Researcher: The surface this nanobody covers is a helical stretch and a neighbouring strand on a BolA family transcriptional regulator from Gammaproteobacteria.

The target sequence is: MLDKNIKKILEDNINEAVVEVTGDGSKYTVKIISDVFTGKSKLARHKIIYSYLNKYIQSGEIHALTIISMTKNEISDYS

The starting nanobody is: QVQLVESGGGLVQPGGRLRLSCAASGFTSGILAMQWYRQSPGTERELVAAIFFLDGELDYGDSVKGRFTISRDNAKTTVYLEMNSLKPEDTATYYCSAFYGTTDYWGRGTQVTVSS

Predicted structure:
């Protein structure tokens, strides 16, 4: 349920994002591919994603959040 | 009233080491990341290191990888920067920053000078 909401928020707000969310009801992993991350540090990418998910983080619905963000060019780096 | 206080800066010879501390106070739970930036006169601030509180991941600037280590005290909202093998080009004002909610908060900075 929350994993679908996380996916939708990120895909609606991050241009051409492909998002995969897994989780156990409190701890979530977000994989996200978008070229908006080009030239951005891991810190900058985390802040973007945290900002869109802020209400779930502040409410405590997300207790832990692992973020794996990449551009299309970076996909081969993870395979 | 939120506050970030850096300490541990000083003068050190090339090849030396320093440990910087940043104590955060006045924040409720909800800091998402803390980071160190540095700036020399006439340059833009550059990211030195970051630690993410929700997954424990770390990020380092290319120029400091392998030499600097960021860590935190989980019992306190305090982060550290261990700086080894210091070079003159590491001379800068070092700033602590915290990402809380959707906003960055900044400390006043601490000076690190690497010179013989």
């Amino acid at each position: 349920m929350l994993d679908k909401n996380i996916k939708k928020i990120l895909e609606d707000n991050i241009n051409e994002a492909v998002v995969e969310v897994t989780g156990d009801g409190s701890k979530y992993t977000v994989k996200i591919i978008s070229d908006v991350f080009t030239g951005k540090s891991k810190l900058a990418r985390h802040k973007i994603i945290y900002s869109y998910l802020n209400k779930y983080i502040q409410s405590g619905e997300i207790h832990a959040l692992t973020i794996i963000s990449m551009t299309k060019n970076e996909i081969s780096d993870y395979s | 009233q939120v506050q970030l206080v850096e300490s541990g800066g000083g003068l050190v010879q090339p090849g030396g080491r320093l440990r910087l501390s940043c104590a955060a106070s006045g924040f409720t739970s909800g800091i998402l990341a803390m980071q160190w930036y540095r700036q020399s006169p006439g340059t833009e601030r550059e990211l030195v290191a970051a630690i993410f509180f929700l997954d424990g991941e770390l990020d380092y600037g290319d120029s400091v990888k392998g030499r600097f280590t960021i860590s935190r005290d989980n019992a306190k909202t305090t982060v550290y920067l261990e700086m080894n093998s210091l070079k003159p080009e590491d001379t800068a004002t070092y700033y602590c920053s915290a990402f809380y909610g959707t906003t960055d908060y900044w400390g006043r900075g601490t000076q690190v000078t690497v010179s013989s």

Numbering runs sequentially along each chain, without an antibody scheme. How is each substitution judged?

Modeller: Each step is compared with the running best, initially the starting nanobody. All structures and outcomes here are computed predictions, with no binding measured.

Researcher: The first step is L54I in the binder's CDR2. The leucine rests against target Y50, I57 and L65, and shares a backbone hydrogen bond with L65. Is the variant a stronger binder?

Modeller: No, it is predicted to be far weaker. Isoleucine reaches the same residues plus A64, but the backbone bond disappears, as does binder D55's contact with target T66. Branching beside the backbone may disturb the pairing with the target strand.

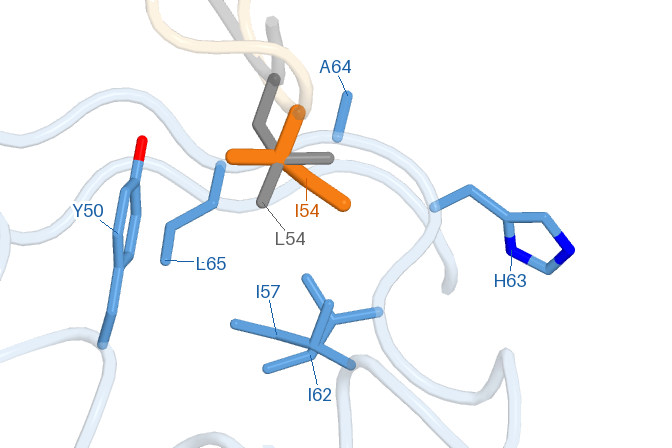
L54I beside target Y50, I57, A64 and L65, with the old side chain gray, the new one orange and target residues blue. Only one of the repeated predictions is pictured each time, with dashes for its possible hydrogen bonds; the text goes by what most predictions agree on, which may be fewer bonds.

Researcher: D104H replaces a CDR3 aspartate that forms a salt bridge with target K47. Is it expected to keep, gain or lose binding?

Modeller: It is likely to lose a great deal. The variant cannot be placed reliably, so its contacts are unknown. A mostly neutral histidine would presumably be a poor partner for the lysine.

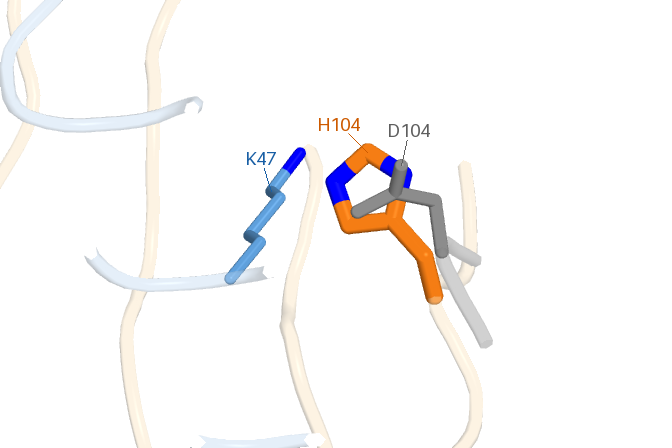
D104H laid onto the earlier design's pose, near target K47.

Researcher: Could D104Y, putting tyrosine in place of that same partner of target K47, give a tighter hold?

Modeller: No, the predicted hold is far looser, again without a dependable pose. Both replacements remove the negative charge, which suggests that the salt bridge matters.

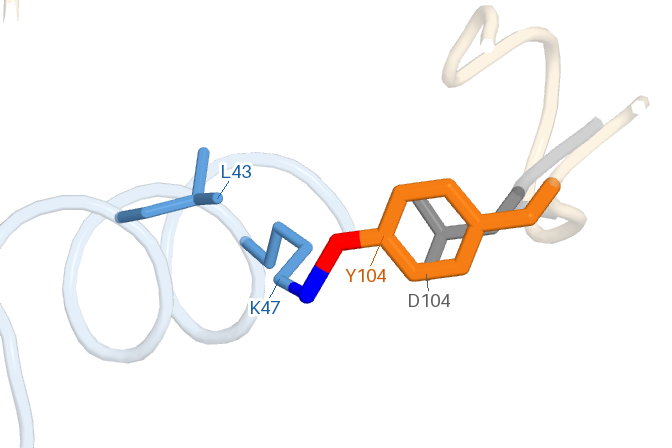
D104Y with target L43 and K47.

Researcher: In CDR3, F99 lies against target K47 and Y50. Does F99D weaken binding?

Modeller: Yes, greatly, in the prediction. Aspartate forms a salt bridge with K47 but leaves Y50. Hydrogen bonds also appear from binder G30 to target Q58 and binder D55 to target H46. These polar gains apparently cannot replace the ring's packing.

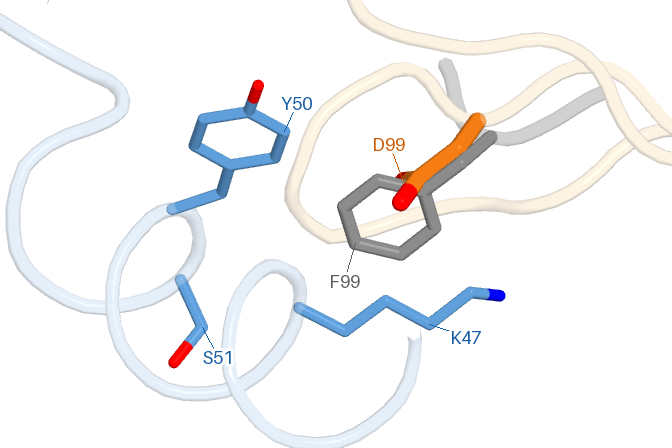
F99D with target K47, Y50 and S51.

Researcher: A33 in CDR1 only grazes target L43. Sort A33P into one of three bins: stronger, weaker or unchanged.

Modeller: Weaker, by a wide predicted margin. Proline meets target Y50, while binder L32 loses Y50 and binder L54 loses Y50 and I57. Binder F53 picks up target Y50 and L65, and binder Y100 settles against Q58. The rigid proline probably rearranges the loops into a poorer fit.

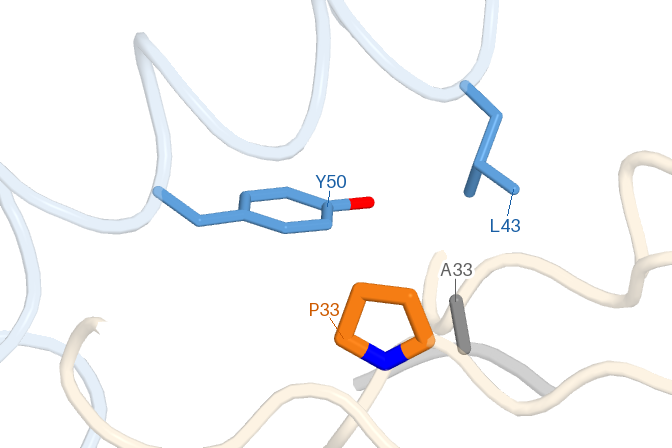
A33P with target L43 and Y50.

Researcher: L54N puts an amide where the binder's leucine meets target Y50, I57 and L65. By your best estimate, does it strengthen, weaken or preserve binding?

Modeller: It weakens it sharply, by this estimate. Asparagine only skims Y50, A64 and L65 and lacks the backbone bond, although binder Q35 gains a hydrogen bond to target K47. This largely nonpolar patch seems to need a hydrophobic partner.

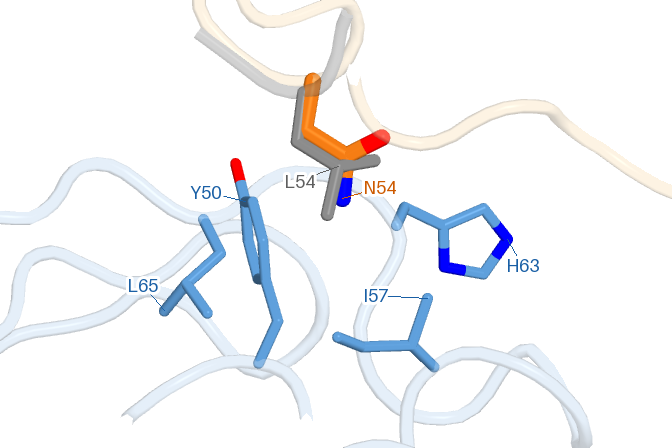
L54N with target Y50, I57, H63 and L65.

Researcher: L32A shortens a CDR1 leucine that contacts target Y50 and I57. Is this variant a stronger binder?

Modeller: Yes, it is predicted to be stronger, and it becomes the running best. Alanine keeps Y50 and gives up I57, while the backbone of binder G30 gains a hydrogen bond to target Q58. The smaller side chain may let the loop settle closer to the helix.

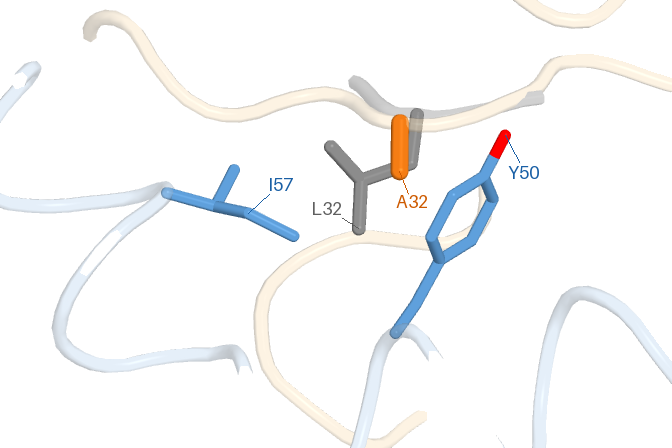
L32A with target Y50 and I57.

Researcher: With L32A carried forward, binder L54 touches target Y50, I57, A64 and L65 and retains its backbone bond. Should L54T keep, gain or lose binding?

Modeller: It is expected to lose heavily. Threonine preserves the backbone bond and adds hydrogen bonds to Y50 and the L65 backbone, but packing on I57 and A64 goes, along with binder G30's bond to Q58. Taken with isoleucine and asparagine, this suggests that leucine's shape and hydrophobic reach both matter.

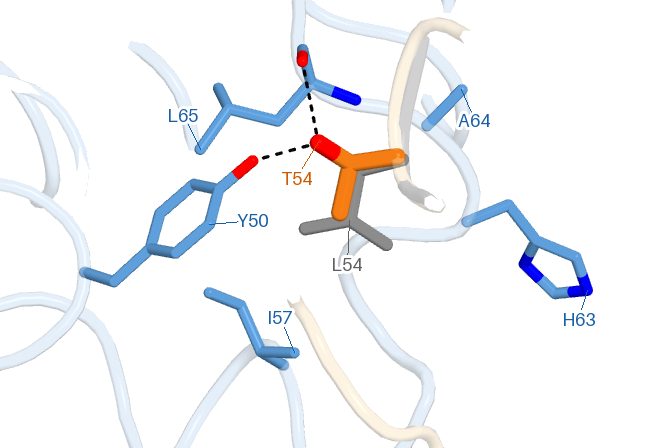
L54T with target Y50, I57, A64 and L65.

Researcher: F99W enlarges the binder's ring against target K47 and Y50. Could it tighten the hold?

Modeller: No, the modelled hold stays similar, so F99 remains. Tryptophan covers the same residues, and binder E57 adds packing against target K42. Either aromatic side chain seems to supply the surface needed.

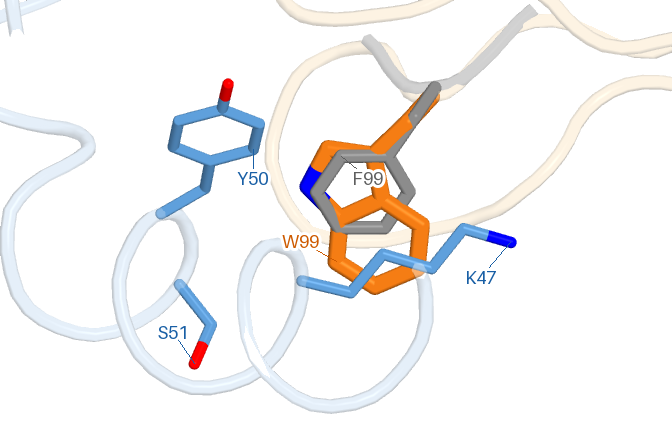
F99W with target K47, Y50 and S51.

Researcher: F99L swaps that ring over target K47 and Y50 for an aliphatic side chain. Does it weaken binding?

Modeller: Yes, predicted binding falls steeply. Leucine still touches both, and binder D55 gains a hydrogen bond to target H46, so the contacts alone do not explain it. A flat ring may fit here more closely than a branched chain.

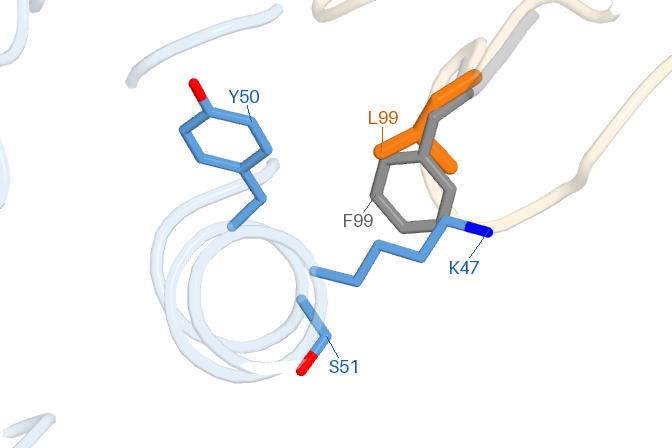
F99L with target K47, Y50 and S51.

Researcher: E57 in CDR2 makes a salt bridge with target K42. Where does E57Y belong: stronger, weaker or unchanged?

Modeller: Weaker, as modelled. Tyrosine leans on K42 and H46 without the charge pair. Binder S29, Q35 and D55 gain hydrogen bonds, while packing is lost between binder Q35, F52 and D55 and target L43, K42 and T66, respectively. The missing salt bridge is a plausible cause, though much else shifts.

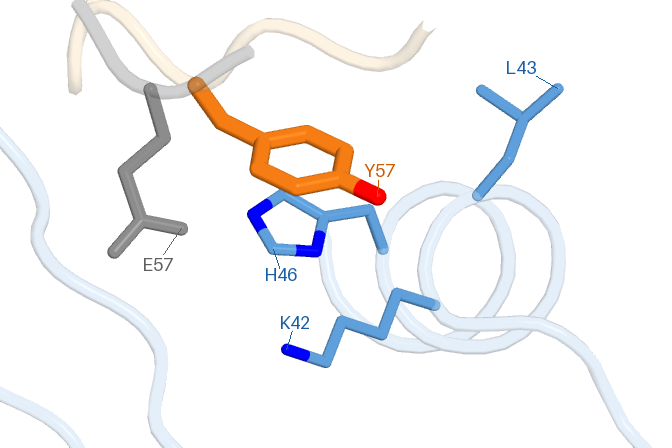
E57Y with target K42, L43 and H46.

Researcher: Y100 in CDR3 makes only glancing contact with target Q58. Would you estimate that Y100R strengthens, weakens or preserves binding?

Modeller: It strengthens it, by this estimate, and joins L32A in the running best. Arginine lies against Q58 and hydrogen bonds to it, and binder E57 adds packing on target K42. A long, flexible hydrogen bond donor probably reaches the glutamine's amide more easily.

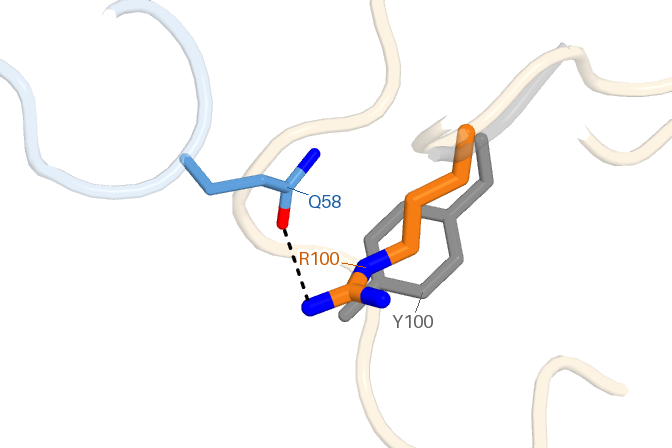
Y100R with target Q58.

Researcher: F53L changes a CDR2 residue with no consistent target contact. Is the variant a stronger binder?

Modeller: No, it is predicted to bind about as well, and is not kept. Leucine does not engage the target either. Binder G30, A50 and D59 lose contacts with target Q58, L43 and K42, respectively, apparently at little cost.

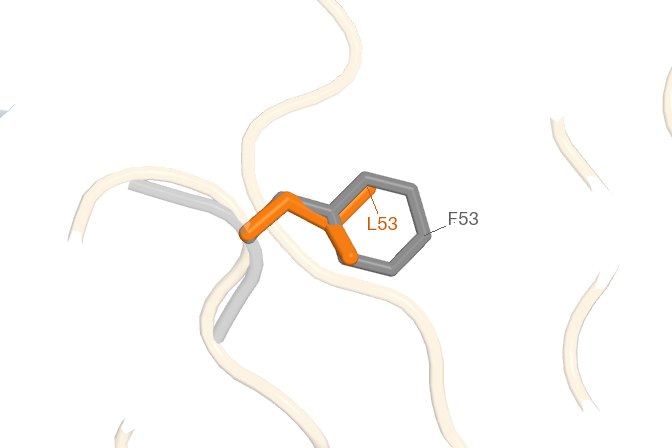
F53L, with no target residue close enough to be drawn.

Researcher: D55 in CDR2 sits against T66 on the target strand. Is D55F expected to keep, gain or lose binding?

Modeller: A large loss is likely. No trustworthy arrangement of the complex emerges, so there are no contacts to interpret. The ring may be too bulky beside the strand.

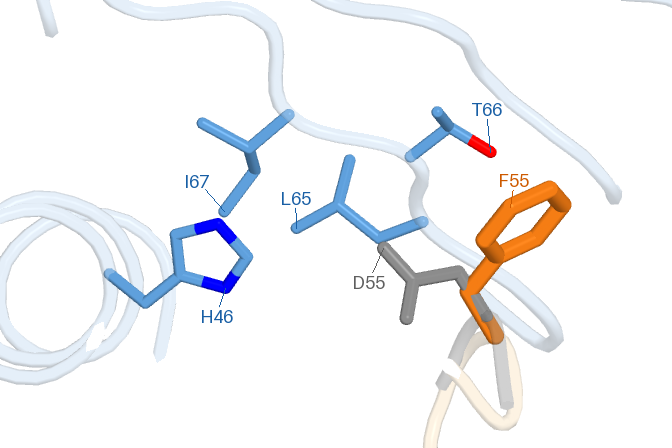
D55F with target H46, L65, T66 and I67.

Researcher: A50 in the binder's CDR2 touches target L43. Could A50L give a tighter hold?

Modeller: No, the computed hold is similar, and alanine stays. Leucine also touches L43, but binder L47 in the framework no longer does, and binder G30 and D59 lose contacts with Q58 and K42. The added bulk may simply trade one hydrophobic contact for another.

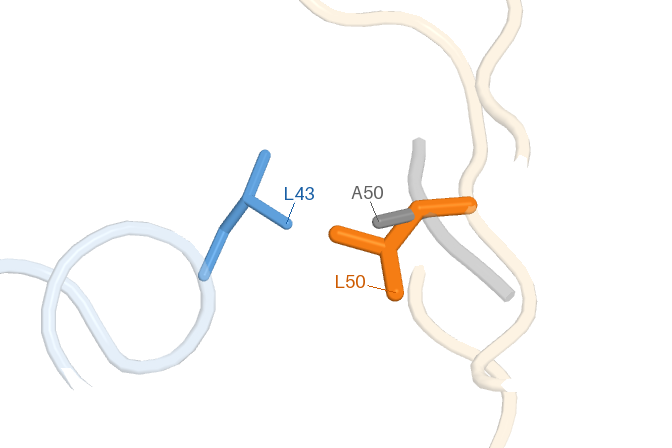
A50L with target L43.

Researcher: D55S puts serine in place of the binder's aspartate against target T66. Does it weaken binding?

Modeller: No, it strengthens predicted binding, and joins L32A and Y100R in the running best. Serine only brushes L65 and T66, and binder A50 loses target L43, so the contacts do not account for the gain. A small, neutral residue might cost less to place beside the strand than a carboxylate.

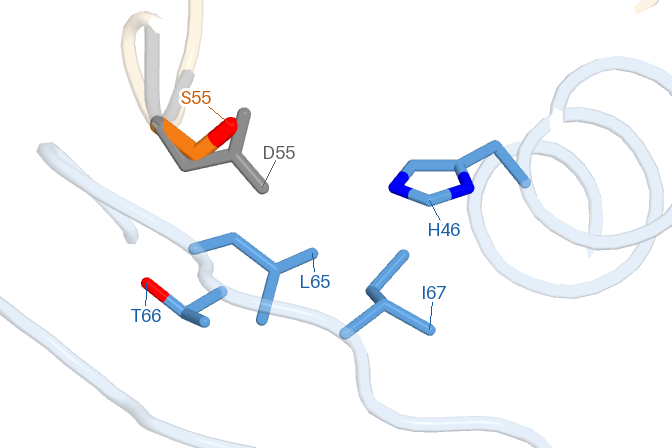
D55S with target H46, L65, T66 and I67.

Researcher: F99L comes up again on this running best, where the binder's ring still covers target K47 and Y50. Which bin is it: stronger, weaker or unchanged?

Modeller: Far weaker, in the prediction. Leucine again retains both contacts, leaving the loss unexplained by them. The repeat supports a preference for an aromatic side chain.

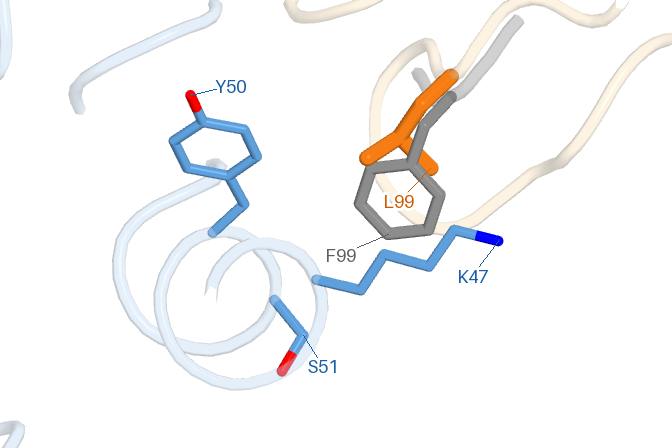
F99L beside target K47, Y50 and S51.

Researcher: F99Q replaces the same ring on target K47 and Y50 with a polar chain. What is your estimate: strengthened, weakened or preserved binding?

Modeller: Greatly weakened, by this estimate. Glutamine contacts K47 and hydrogen bonds to its backbone, but both it and binder L54 lose Y50. Binder G101 gains a backbone bond to target N54, while binder G30 loses its bond to Q58. The ring may help organize the packing around Y50.

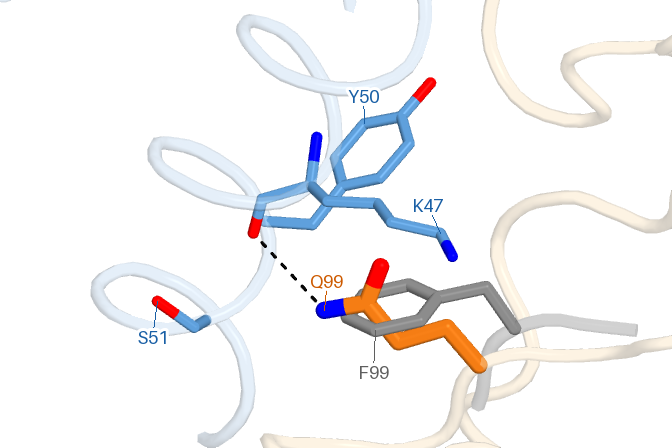
F99Q with target K47, Y50 and S51.

Researcher: S55T adds a methyl group to the binder serine that lightly touches target L65 and T66. Is the variant a stronger binder?

Modeller: No, it is predicted to be far weaker, and its placement is too uncertain to assign contacts. Since phenylalanine also fares badly while aspartate is tolerated, this position may have little room for a large ring or a branch beside the backbone.

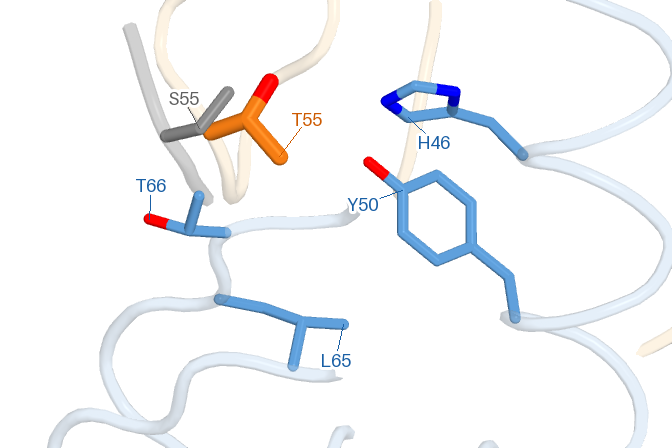
S55T with target H46, Y50, L65 and T66.

Researcher: Which design is best overall?

Modeller: The one carrying L32A, D55S and Y100R. It is predicted to bind far better than the start, with a confidently modelled interface.

Its sequence is: QVQLVESGGGLVQPGGRLRLSCAASGFTSGIAAMQWYRQSPGTERELVAAIFFLSGELDYGDSVKGRFTISRDNAKTTVYLEMNSLKPEDTATYYCSAFRGTTDYWGRGTQVTVSS

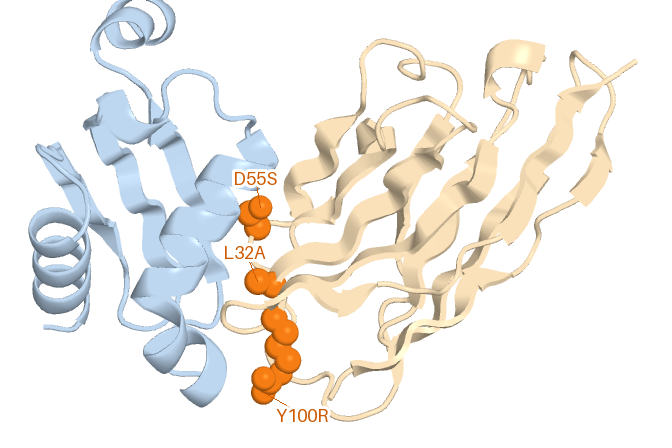
The whole final complex, with the target pale blue, the binder pale orange and the side chains of L32A, D55S and Y100R as orange spheres.

Researcher: What does this target want from a binder?

Modeller: The predictions favor a closely fitted hydrophobic centre around target Y50. That means leucine at binder position 54, which also reaches I57, A64 and L65 and pairs with the L65 backbone, and an aromatic residue at 99 across K47 and Y50. Binder Q35, L47 and F52 cover target L43, though no substitution tests them.

Around that centre, they favor acidic residues at binder 57 and 104, facing target K42 and K47, and arginine at 100 to hydrogen bond with Q58. Small residues suit the flanks, with alanine at binder 32 and serine at 55.

They disfavor removing either salt bridge, losing the ring at binder 99, proline at 33, polar or beta-branched residues at 54, and phenylalanine or threonine at 55. In these models, extra hydrogen bonds do not make up for poorer packing at the centre.